The target is a solute-binding protein family 3/N-terminal domain-containing protein from Pseudomonadota.

Target sequence: MPGVLAGKFDFVATSVSIRPERVVKYAYTVPIAEGTVYTMKRAGDDSINSIDDLAGKVVGTQLASGGEANSKEFEANLKERGLGGYKELKLYTAYPESYLALANGEIDVVVQTLPNLAVVVKEHPGVFELGHAMTGKSYMCWVTRPADTDLRDYLSSKIIEMRDNGKLHELMDKWFGFRMDIPDSGFLPEGAL

Starting minibinder: VRRRARVEVEFDDDLDDSEAAREIRRVVEELEDPDGEVDVDELLERVAILAVIGADVRLSDAR

Co-folded model of the target and the binder:
């Protein structure tokens, strides 16, 4: 992100979440994917049928991630509603450590963004299963320098072209194993560039 | 109008051997001209979605 502002790069095609403080510093494209925070469980685990079933479970996520922040917030919500918190919240340095822990039975659920979990589920057939959304729907975009809104508009038009001609869905099928709906408006807060 | 750019790709350490990482490297090597530039449209059509799963794709001189 800072390399774009310094003029080292023209744009960054990485998972950039939408934040009020960022949309005035960077020009955001239309979304490329959802960034909704989800759970992943072992395939066939019938003990987890809703997000509230995380009460009493061992939850794993990455240290200092959005997964940690959202997991802590949701645990507080569970306790406030009288459902009880997690049995334990385990924090891993890297997400693949948490996926291994889930497969080995050391934890019951991993908390991570939907595209990342989708890839893991698809790459390990019969081992993992997508669970439930922990957060409301959110999106990931690319960004340019604030002065480069013509480049941003060009990139957005390309993403929309790939959505409308079916190419984006082909990539989602190949890499995620399912398709997402990508909006072309209404995803940014007021005052965005 | 098609644009060209230089591409840098960085992966999280634990994704360096992933199928996504291999695909991005393969596509960049296939598309790079002798000056190290790629057609932006063609790159995006091939690898756009992979950037959301732990790849940091950076483009420069995209004009």
């Amino acid at each position: 992100m800072p390399g774009v502002l310094a003029g080292k790069f023209d744009f960054v095609a990485t998972s950039v979440s939408i934040r009020p403080e960022r949309v005035v510093k960077y020009a955001y494209t239309v979304p490329i994917a959802e960034g909704t925070v989800y759970t992943m469980k072992r395939a066939g685990d019938d003990s987890i049928n809703s997000i509230d079933d995380l009460a009493g479970k061992v939850v794993g996520t990455q240290l200092a991630s959005g997964g940690e922040a959202n997991s802590k917030e949701f645990e507080a919500n569970l306790k406030e509603r009288g459902l009880g918190g997690y049995k334990e919240l385990k924090l891993y340095t890297a997400y693949p450590e948490s996926y291994l822990a889930l497969a080995n039975g050391e934890i019951d659920v991993v908390v991570q963004t939907l595209p990342n979990l989708a890839v893991v589920v698809k790459e390990h057939p019969g081992v993992f299963e997508l669970g439930h959304a922990m957060t409301g729907k959110s999106y990931m975009c690319w960004v340019t320098r604030p002065a480069d809104t013509d480049l941003r508009d060009y990139l957005s038009s390309k993403i929309i072209e790939m959505r409308d001609n079916g190419k984006l869905h082909e990539l989602m099928d190949k890499w995620f194993g399912f398709r997402m709906d990508i909006p072309d408006s209404g995803f940014l807060p007021e005052g965005a560039l | 109008v098609r644009r060209r750019a230089r591409v840098e790709v960085e992966f999280d350490d634990d994704l360096d051997d992933s199928e996504a990482a291999r695909e991005i490297r393969r596509v960049v090597e296939e598309l790079e001209d002798p000056d190290g530039e790629v057609d932006v449209d063609e790159l995006l059509e091939r690898v756009a979605i992979l950037a959301v799963i732990g790849a940091d794709v950076r483009l420069s001189d995209a004009r």

Every structure and every change in binding described here is predicted, not measured.

The first round makes two swaps, Glu23Thr and Asp41Lys, and predicted binding comes out far weaker than for the starting design, which remains the template for further changes. In that design, Glu23 of the first helix rests on the target's Trp175, while Asp41 of the second hydrogen-bonds to the target's Tyr154 and lies against its Lys158. The variant cannot be placed reliably on the target. Setting one lysine beside another plausibly causes repulsion, though either swap could be responsible.

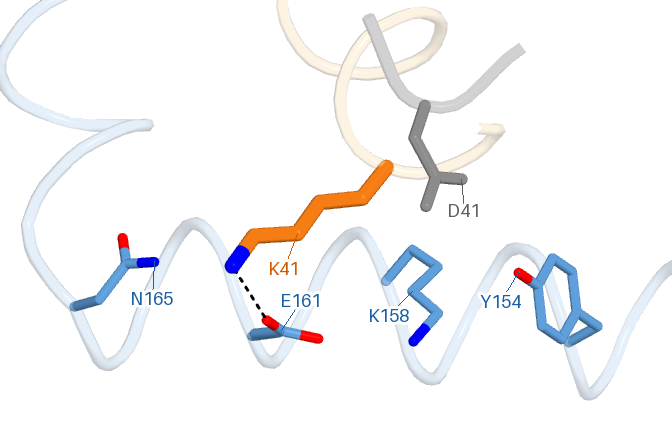
Asp41Lys is shown with the old side chain in gray, the new one in orange and target residues Tyr154, Lys158, Glu161 and Asn165 in blue. Throughout, dashed lines are the polar contacts of just the one model drawn; the text goes by what most predictions agree on, which may be fewer bonds.

Introduced into the template, Asp14Met, Leu44Ala, Glu45Phe and Leu50Trp produce a large loss in predicted binding. Three lie on the second helix, where Leu44 meets the target's Trp142, Glu45 forms a salt bridge with its Lys158 and Leu50 touches its Trp175. Asp14, in a loop, contacts target Pro96. No dependable complex emerges, so a cavity at position 44 and crowding at 50 are only possible explanations.

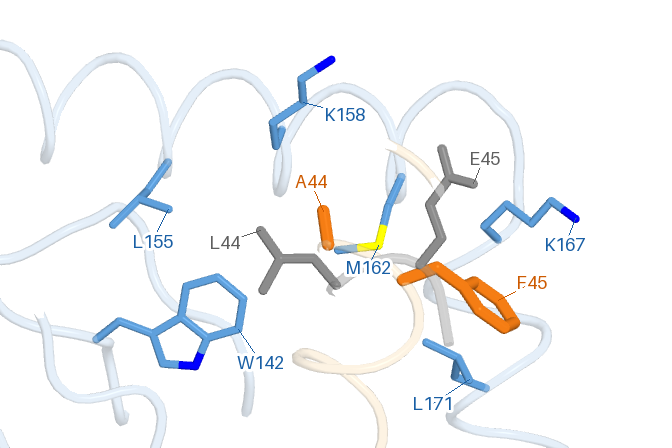
Glu45Phe and Leu44Ala are shown near target Trp142, Leu155, Lys158 and Met162.

In this binder, the combination of Arg3Met, Leu44Gln, Arg46Glu and Ala51Tyr is a predicted setback for binding. The template sets Arg3 against the target's Tyr154, Leu44 against its Trp142 and Ala51 against its Ala13, while Arg46 only grazes its Leu171. The variant's placement is uncertain. Polar glutamine may be a poorer partner for the tryptophan ring, and tyrosine may not fit where a methyl group did.

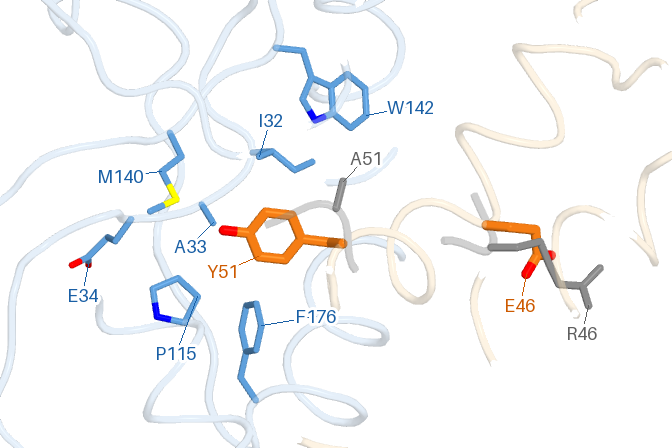
Ala51Tyr and Arg46Glu are laid onto the template's pose, with target Ile32, Met140, Trp142 and Phe176.

Our model estimates that Glu45Arg with Arg58Tyr leaves binding about unchanged, and the template stays. Position 45 gives up its salt bridge to the target's Lys158 and its contact with Met162, leaning on target Lys167 instead. On the binder's second strand, Tyr58 keeps the contact with target Phe9 and adds Val12. Either the salt bridge is dispensable or the two swaps offset each other.

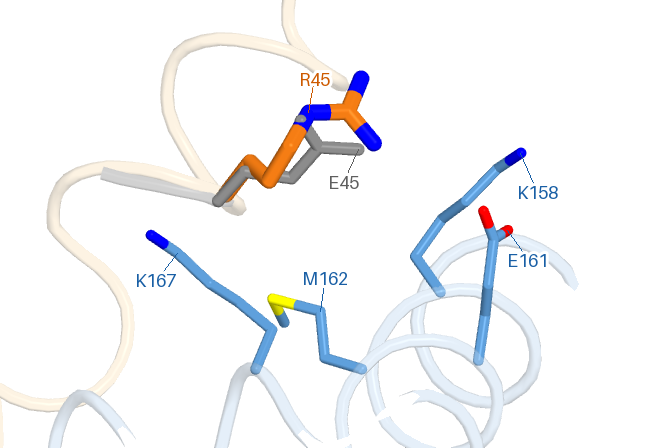
Glu45Arg is shown among target Lys158, Glu161, Met162 and Lys167.

With Arg58Gln and Ala62Val, computed binding comes out stronger than for the template, and both swaps are carried forward. Gln58 lies against the target's Val12 as well as its Phe9. In the binder's tail, Val62 retains the backbone hydrogen bond to target Asp10 and now packs against that residue too. Binder Asp56 and Ser60 gain contacts with target Val12 and Phe9 respectively, although Ala55 loses a hydrogen bond to target Thr14. A closer fit along the paired strands is the likely benefit, but neither swap can take sole credit.

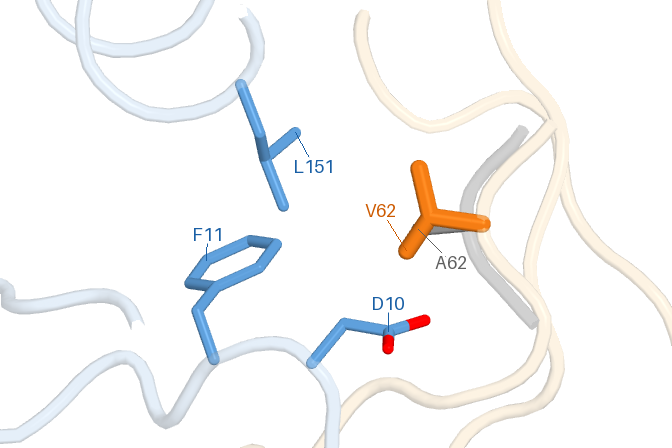
Ala62Val is shown beside target Asp10, Phe11 and Leu151.

Introduced into the new template, Glu23Asn, Ala48Arg, Ala51Leu and Leu59Ala produce a steep loss in modelled binding. The binder's Ala48 and Ala51 face the target's Trp142 and Ala13, where long side chains could hold the helix away. Trimming Leu59 would remove nonpolar surface from target Phe11, and shortening Glu23 could disturb its contact with target Trp175. Without a trustworthy structure for the variant, these remain inferences.

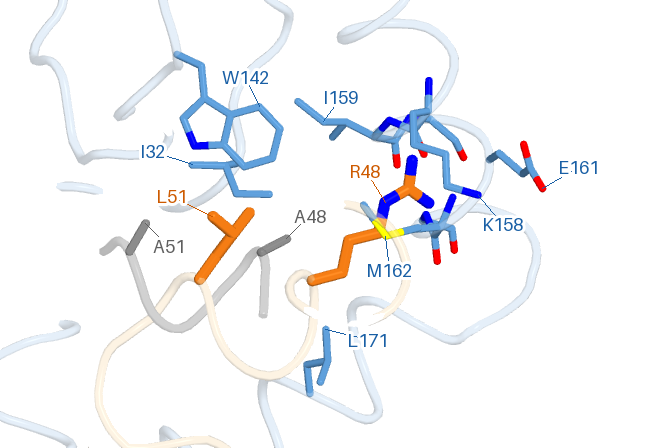
Ala51Leu and Ala48Arg are laid onto the template's pose, near target Ile32, Trp142, Met162 and Leu171.

Introduced into this binder, the pair Leu15Val and Glu42Arg is a neutral change for predicted binding and is not kept. Neither loop position 15 nor helix position 42 holds a steady contact with the target before or after, which probably explains why even a charge reversal is tolerated.

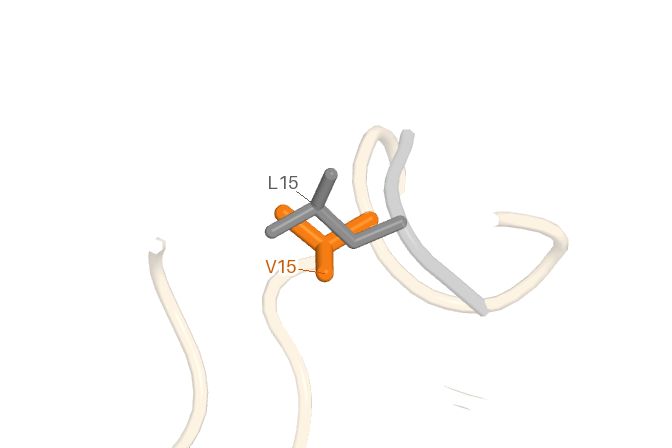
Leu15Val is shown with no target residue close enough to draw.

The model estimates that Ala55Gly and Asp61Gly together make little difference to binding, so the template stands. Position 55 skims the target's Ala13 and Thr14 in either form. Position 61 hydrogen-bonds to target Asp10 through its backbone, which glycine can do just as well. Elsewhere, binder Ile49 gains a contact with target Ile32 while Ala51 loses one with target Ala13.

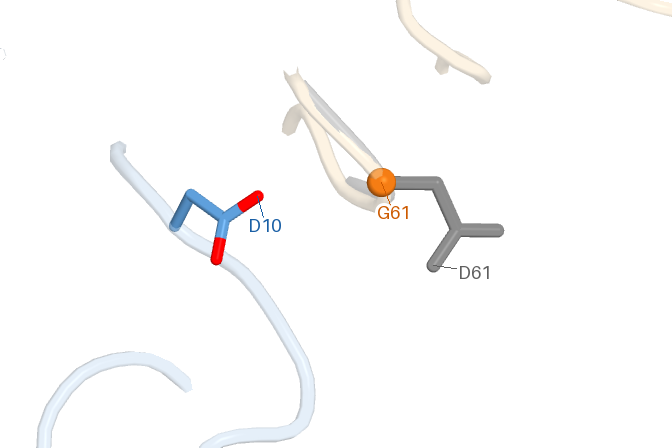
Asp61Gly is shown next to target Asp10.

With Ala51Asp and the reversion Gln58Arg, predicted binding comes out weaker than for the template. Where alanine simply touches the target's Ala13, Asp51 also reaches its Thr14 and Ser15 and hydrogen-bonds to its Ser15 and Trp142. Those bonds may not repay the cost of stripping water from a carboxylate. Arg58 also gives up target Val12, and binder Ile49 loses target Met172, so the aspartate need not be the only cause.

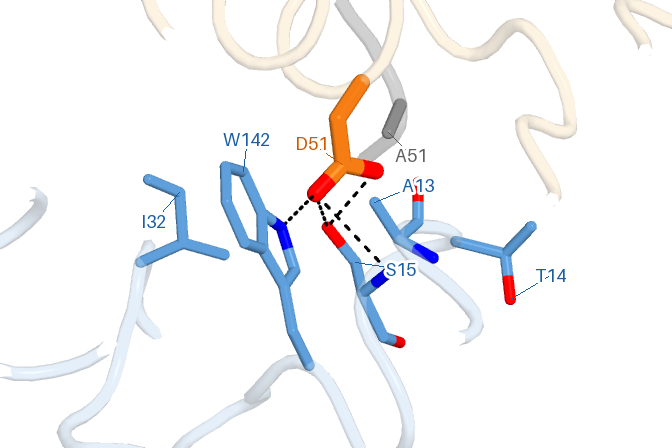
Ala51Asp is shown among target Ala13, Thr14, Ser15, Ile32 and Trp142.

Placed in the template, Glu23Arg, Leu44Val, Ile53Thr and Asp61Glu produce a large computed loss in binding. Leu44 normally reaches the target's Trp142, and Ile53 its Pro115 and Val119. Valine is shorter than leucine and less suited to a helix, and threonine is more polar than isoleucine, so both could erode this nonpolar face. Glu23, beside target Trp175, changes too, while position 61 relies on its backbone. The variant has no reliable placement against which to check these ideas.

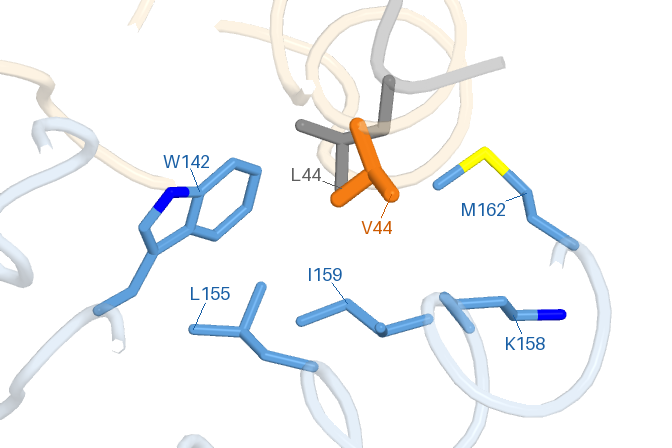
Leu44Val is shown with target Trp142, Leu155, Lys158, Ile159 and Met162.

In this binder, the set Arg3Tyr, Asp41Tyr, Glu45Ile and Leu59Tyr is a setback for expected binding. The binder shifts and finds new packing: Tyr3 on the target's Asp10, Phe11 and Leu151, Tyr41 on its Leu155, and Ile45 on its Trp142 and Ile159. However, the hydrogen bonds to target Tyr154 and the salt bridge to its Lys158 disappear. Tyr59 also disengages, abandoning leucine's backbone pairing with target Asp10 and Phe11. The added nonpolar contact apparently cannot replace these more directional interactions.

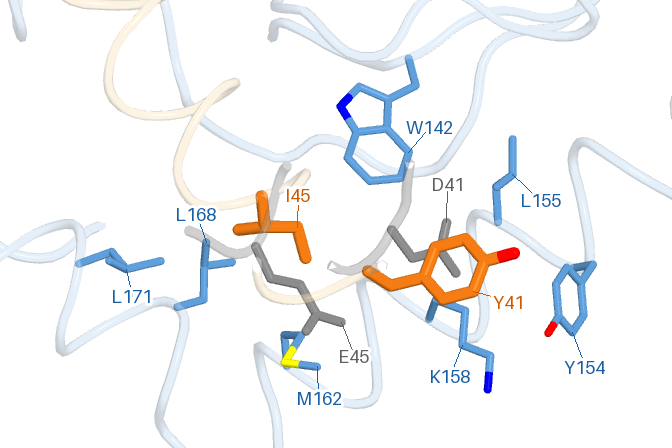
Glu45Ile and Asp41Tyr are shown near target Trp142, Tyr154, Lys158 and Met162, with the old binder laid onto the new pose.

Our model estimates that Glu19Ala with Asp41Pro greatly diminishes binding. Ala19 hardly reaches the target's Trp175, on which the glutamate rests, and Pro41 loses both the hydrogen bond to target Tyr154 and the contact with its Lys158. The binder moves, and its Val52 no longer hydrogen-bonds to target Ser15. Proline cannot stand in for a carboxylate and may distort the second helix, though this round does not separate the two swaps.

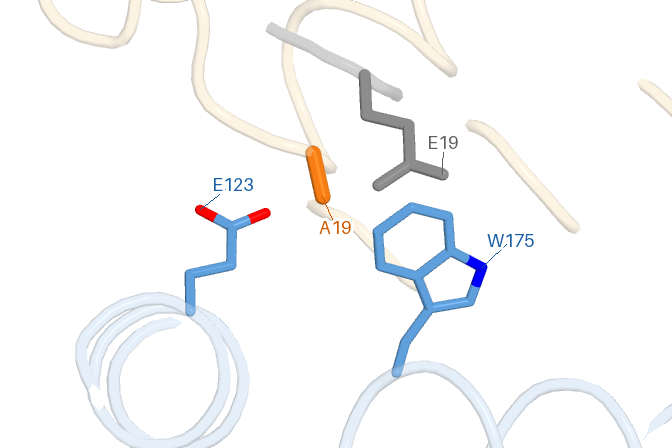
Glu19Ala is shown beside target Glu123 and Trp175.

With Glu45Val and Val62Lys, modelled binding comes out far weaker than for the template. Val45 forms no salt bridge and only brushes the target's Met162, while Lys62 lets go of its Asp10. The binder again shifts, losing the bond from Val52 to target Ser15. Since the Glu45Arg variant tolerates losing the salt bridge, valine's poor fit in a helix or the release of the tail seems a likelier cause.

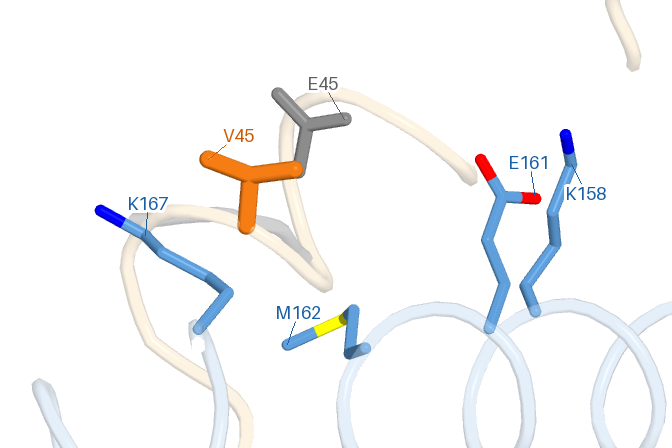
Glu45Val is shown with target Lys158, Glu161, Met162 and Lys167.

Introduced into the template, Val1Met, Ile49Pro, Leu50Pro and Ser60Val produce a severe loss in predicted binding. Ile49 ordinarily nestles among the target's Leu168, Leu171, Met172 and Phe176, with Leu50 against its Trp175. Val1 has only a glancing contact with target Tyr154, and Ser60 touches target Phe9. No convincing complex is found. Proline lacks the amide hydrogen that a helix needs, so two in a row probably break this segment.

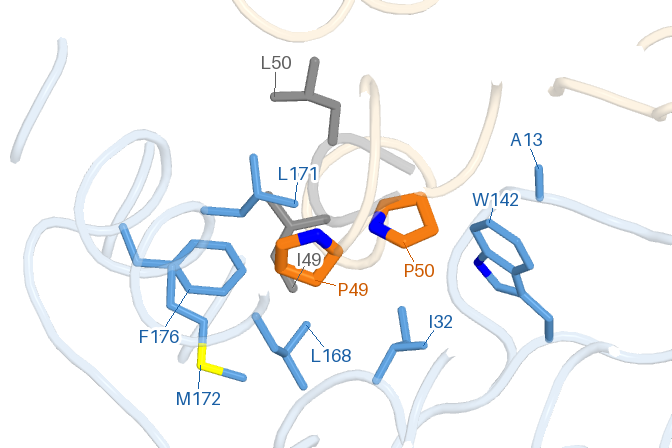
Ile49Pro and Leu50Pro are shown near target Leu168, Leu171, Met172 and Phe176.

Introduced into this binder, the combination of Glu19Pro, Ala20Met, Glu42Arg and Asp61Gly is an improvement for predicted binding, and the variant becomes the template. Pro19 largely withdraws from the target's Trp175, but Met20 settles on the ring that alanine could scarcely reach. Flexible, polarizable methionine is a good partner for an aromatic face. Binder Leu44 also gains target Phe11. The swaps at 42 and 61 leave their own contacts unchanged and appear in earlier neutral rounds, which points to positions 19 and 20 without proving it.

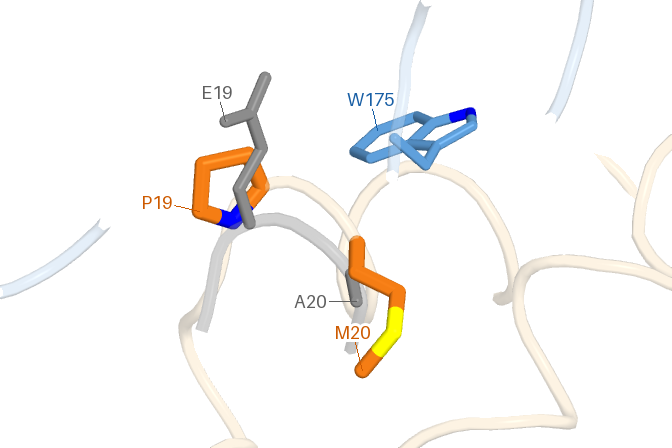
Glu19Pro and Ala20Met are shown beside target Trp175.

The model estimates that Asp16Pro, Glu32Arg, Gly54Ala and Ala55Gly together boost binding, and all four enter the template. They sit in loops, and none has more than a faint contact with the target before or after. Binder Met20 now also touches target Val119, but the contacts of the swapped residues do not explain the gain. A change in loop shape or stiffness is one possibility.

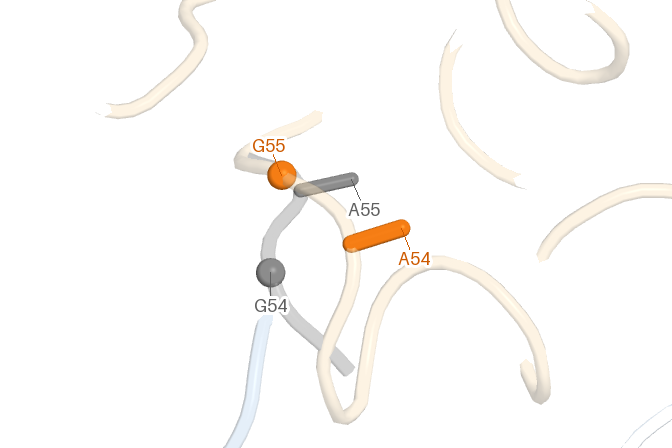
Ala55Gly and Gly54Ala are shown with no target residue near enough to draw.

With Arg3Val, Asp41Gln, Arg46Leu and Ala51Tyr, computed binding comes out much weaker than for the template. There, Arg3 and Asp41 both engage the target's Tyr154, Asp41 now forms a salt bridge with its Lys158, and Arg46 remains peripheral. Glutamine cannot supply that charge, and tyrosine again puts bulk at position 51. Either could matter, but the variant cannot be positioned with confidence.

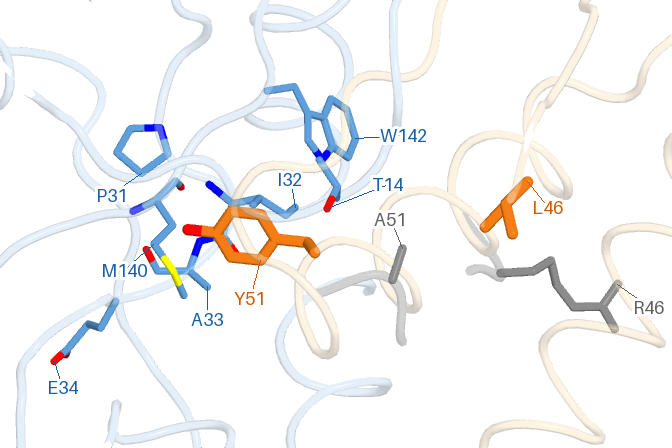
Ala51Tyr and Arg46Leu are laid onto the template's pose, with target Thr14, Ile32, Met140 and Trp142.

Introduced into the template, Arg3His and Val57Tyr produce a large loss in predicted binding. His3 still rests on the target's Tyr154, and Tyr57 keeps the backbone pairing with its Ala13 while adding packing there. Binder Leu44 and Val62 both lose target Phe11, as Leu44 and Ala48 gain target Lys158 and Met162 respectively. The larger ring may alter how the binder sits, but these modest changes do not account well for so great a loss.

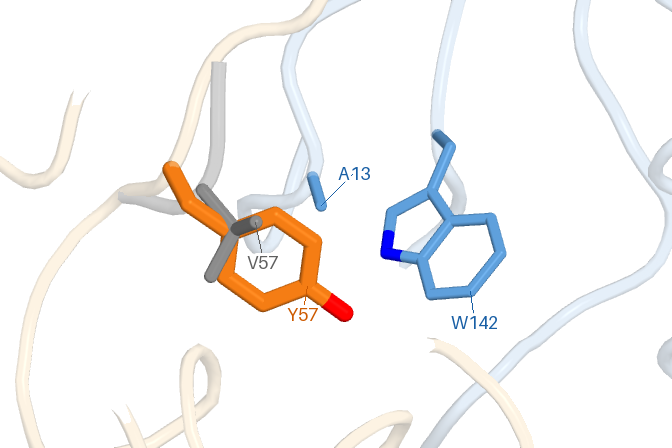
Val57Tyr is shown beside target Ala13 and Trp142.

The best design overall is the template from the sixteenth round, which is predicted to bind far better than the start. It carries Asp16Pro, Glu19Pro, Ala20Met, Glu32Arg, Glu42Arg, Gly54Ala, Ala55Gly, Arg58Gln, Asp61Gly and Ala62Val.

Final sequence: VRRRARVEVEFDDDLPDSPMAREIRRVVEELRDPDGEVDVDRLLERVAILAVIAGDVQLSGVR

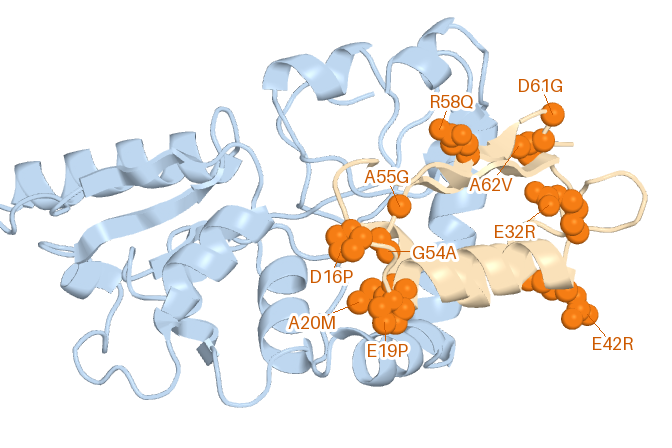
The whole final complex is shown with the target in pale blue, the binder in pale orange and the side chains that differ from the start as orange spheres.

The predictions favor a binder that offers this target a strand to pair with and a largely nonpolar helical face. Because every round combines swaps, the preferences at single positions are inferred. On the strand, binder Val57 and Leu59 pair their backbones with the target's Ala13, Phe11 and Asp10, and variants with tyrosine at either position fare poorly. Glutamine at 58 together with valine at 62 is favored, whereas position 61 needs no side chain.

On the second helix, the favored residues are aliphatic: Leu44 against the target's Phe11 and Trp142, Ile49 in the hollow around its Leu171 and Met172, Leu50 on its Trp175, and Val52 and Ile53 around its Phe176. Binder positions 48 and 51 do best as alanine, and position 41 as aspartate, which suits the target's Tyr154 and Lys158. Binder Arg3 adds packing on that tyrosine, while Met20 and Glu23 of the first helix cover target Trp175.

The predictions disfavor bulk or charge at the two alanines, smaller or more polar replacements on the nonpolar face, proline in the second helix, and new packing bought at the expense of strand pairing. They leave the most freedom at loop and helix positions that make no steady contact with the target.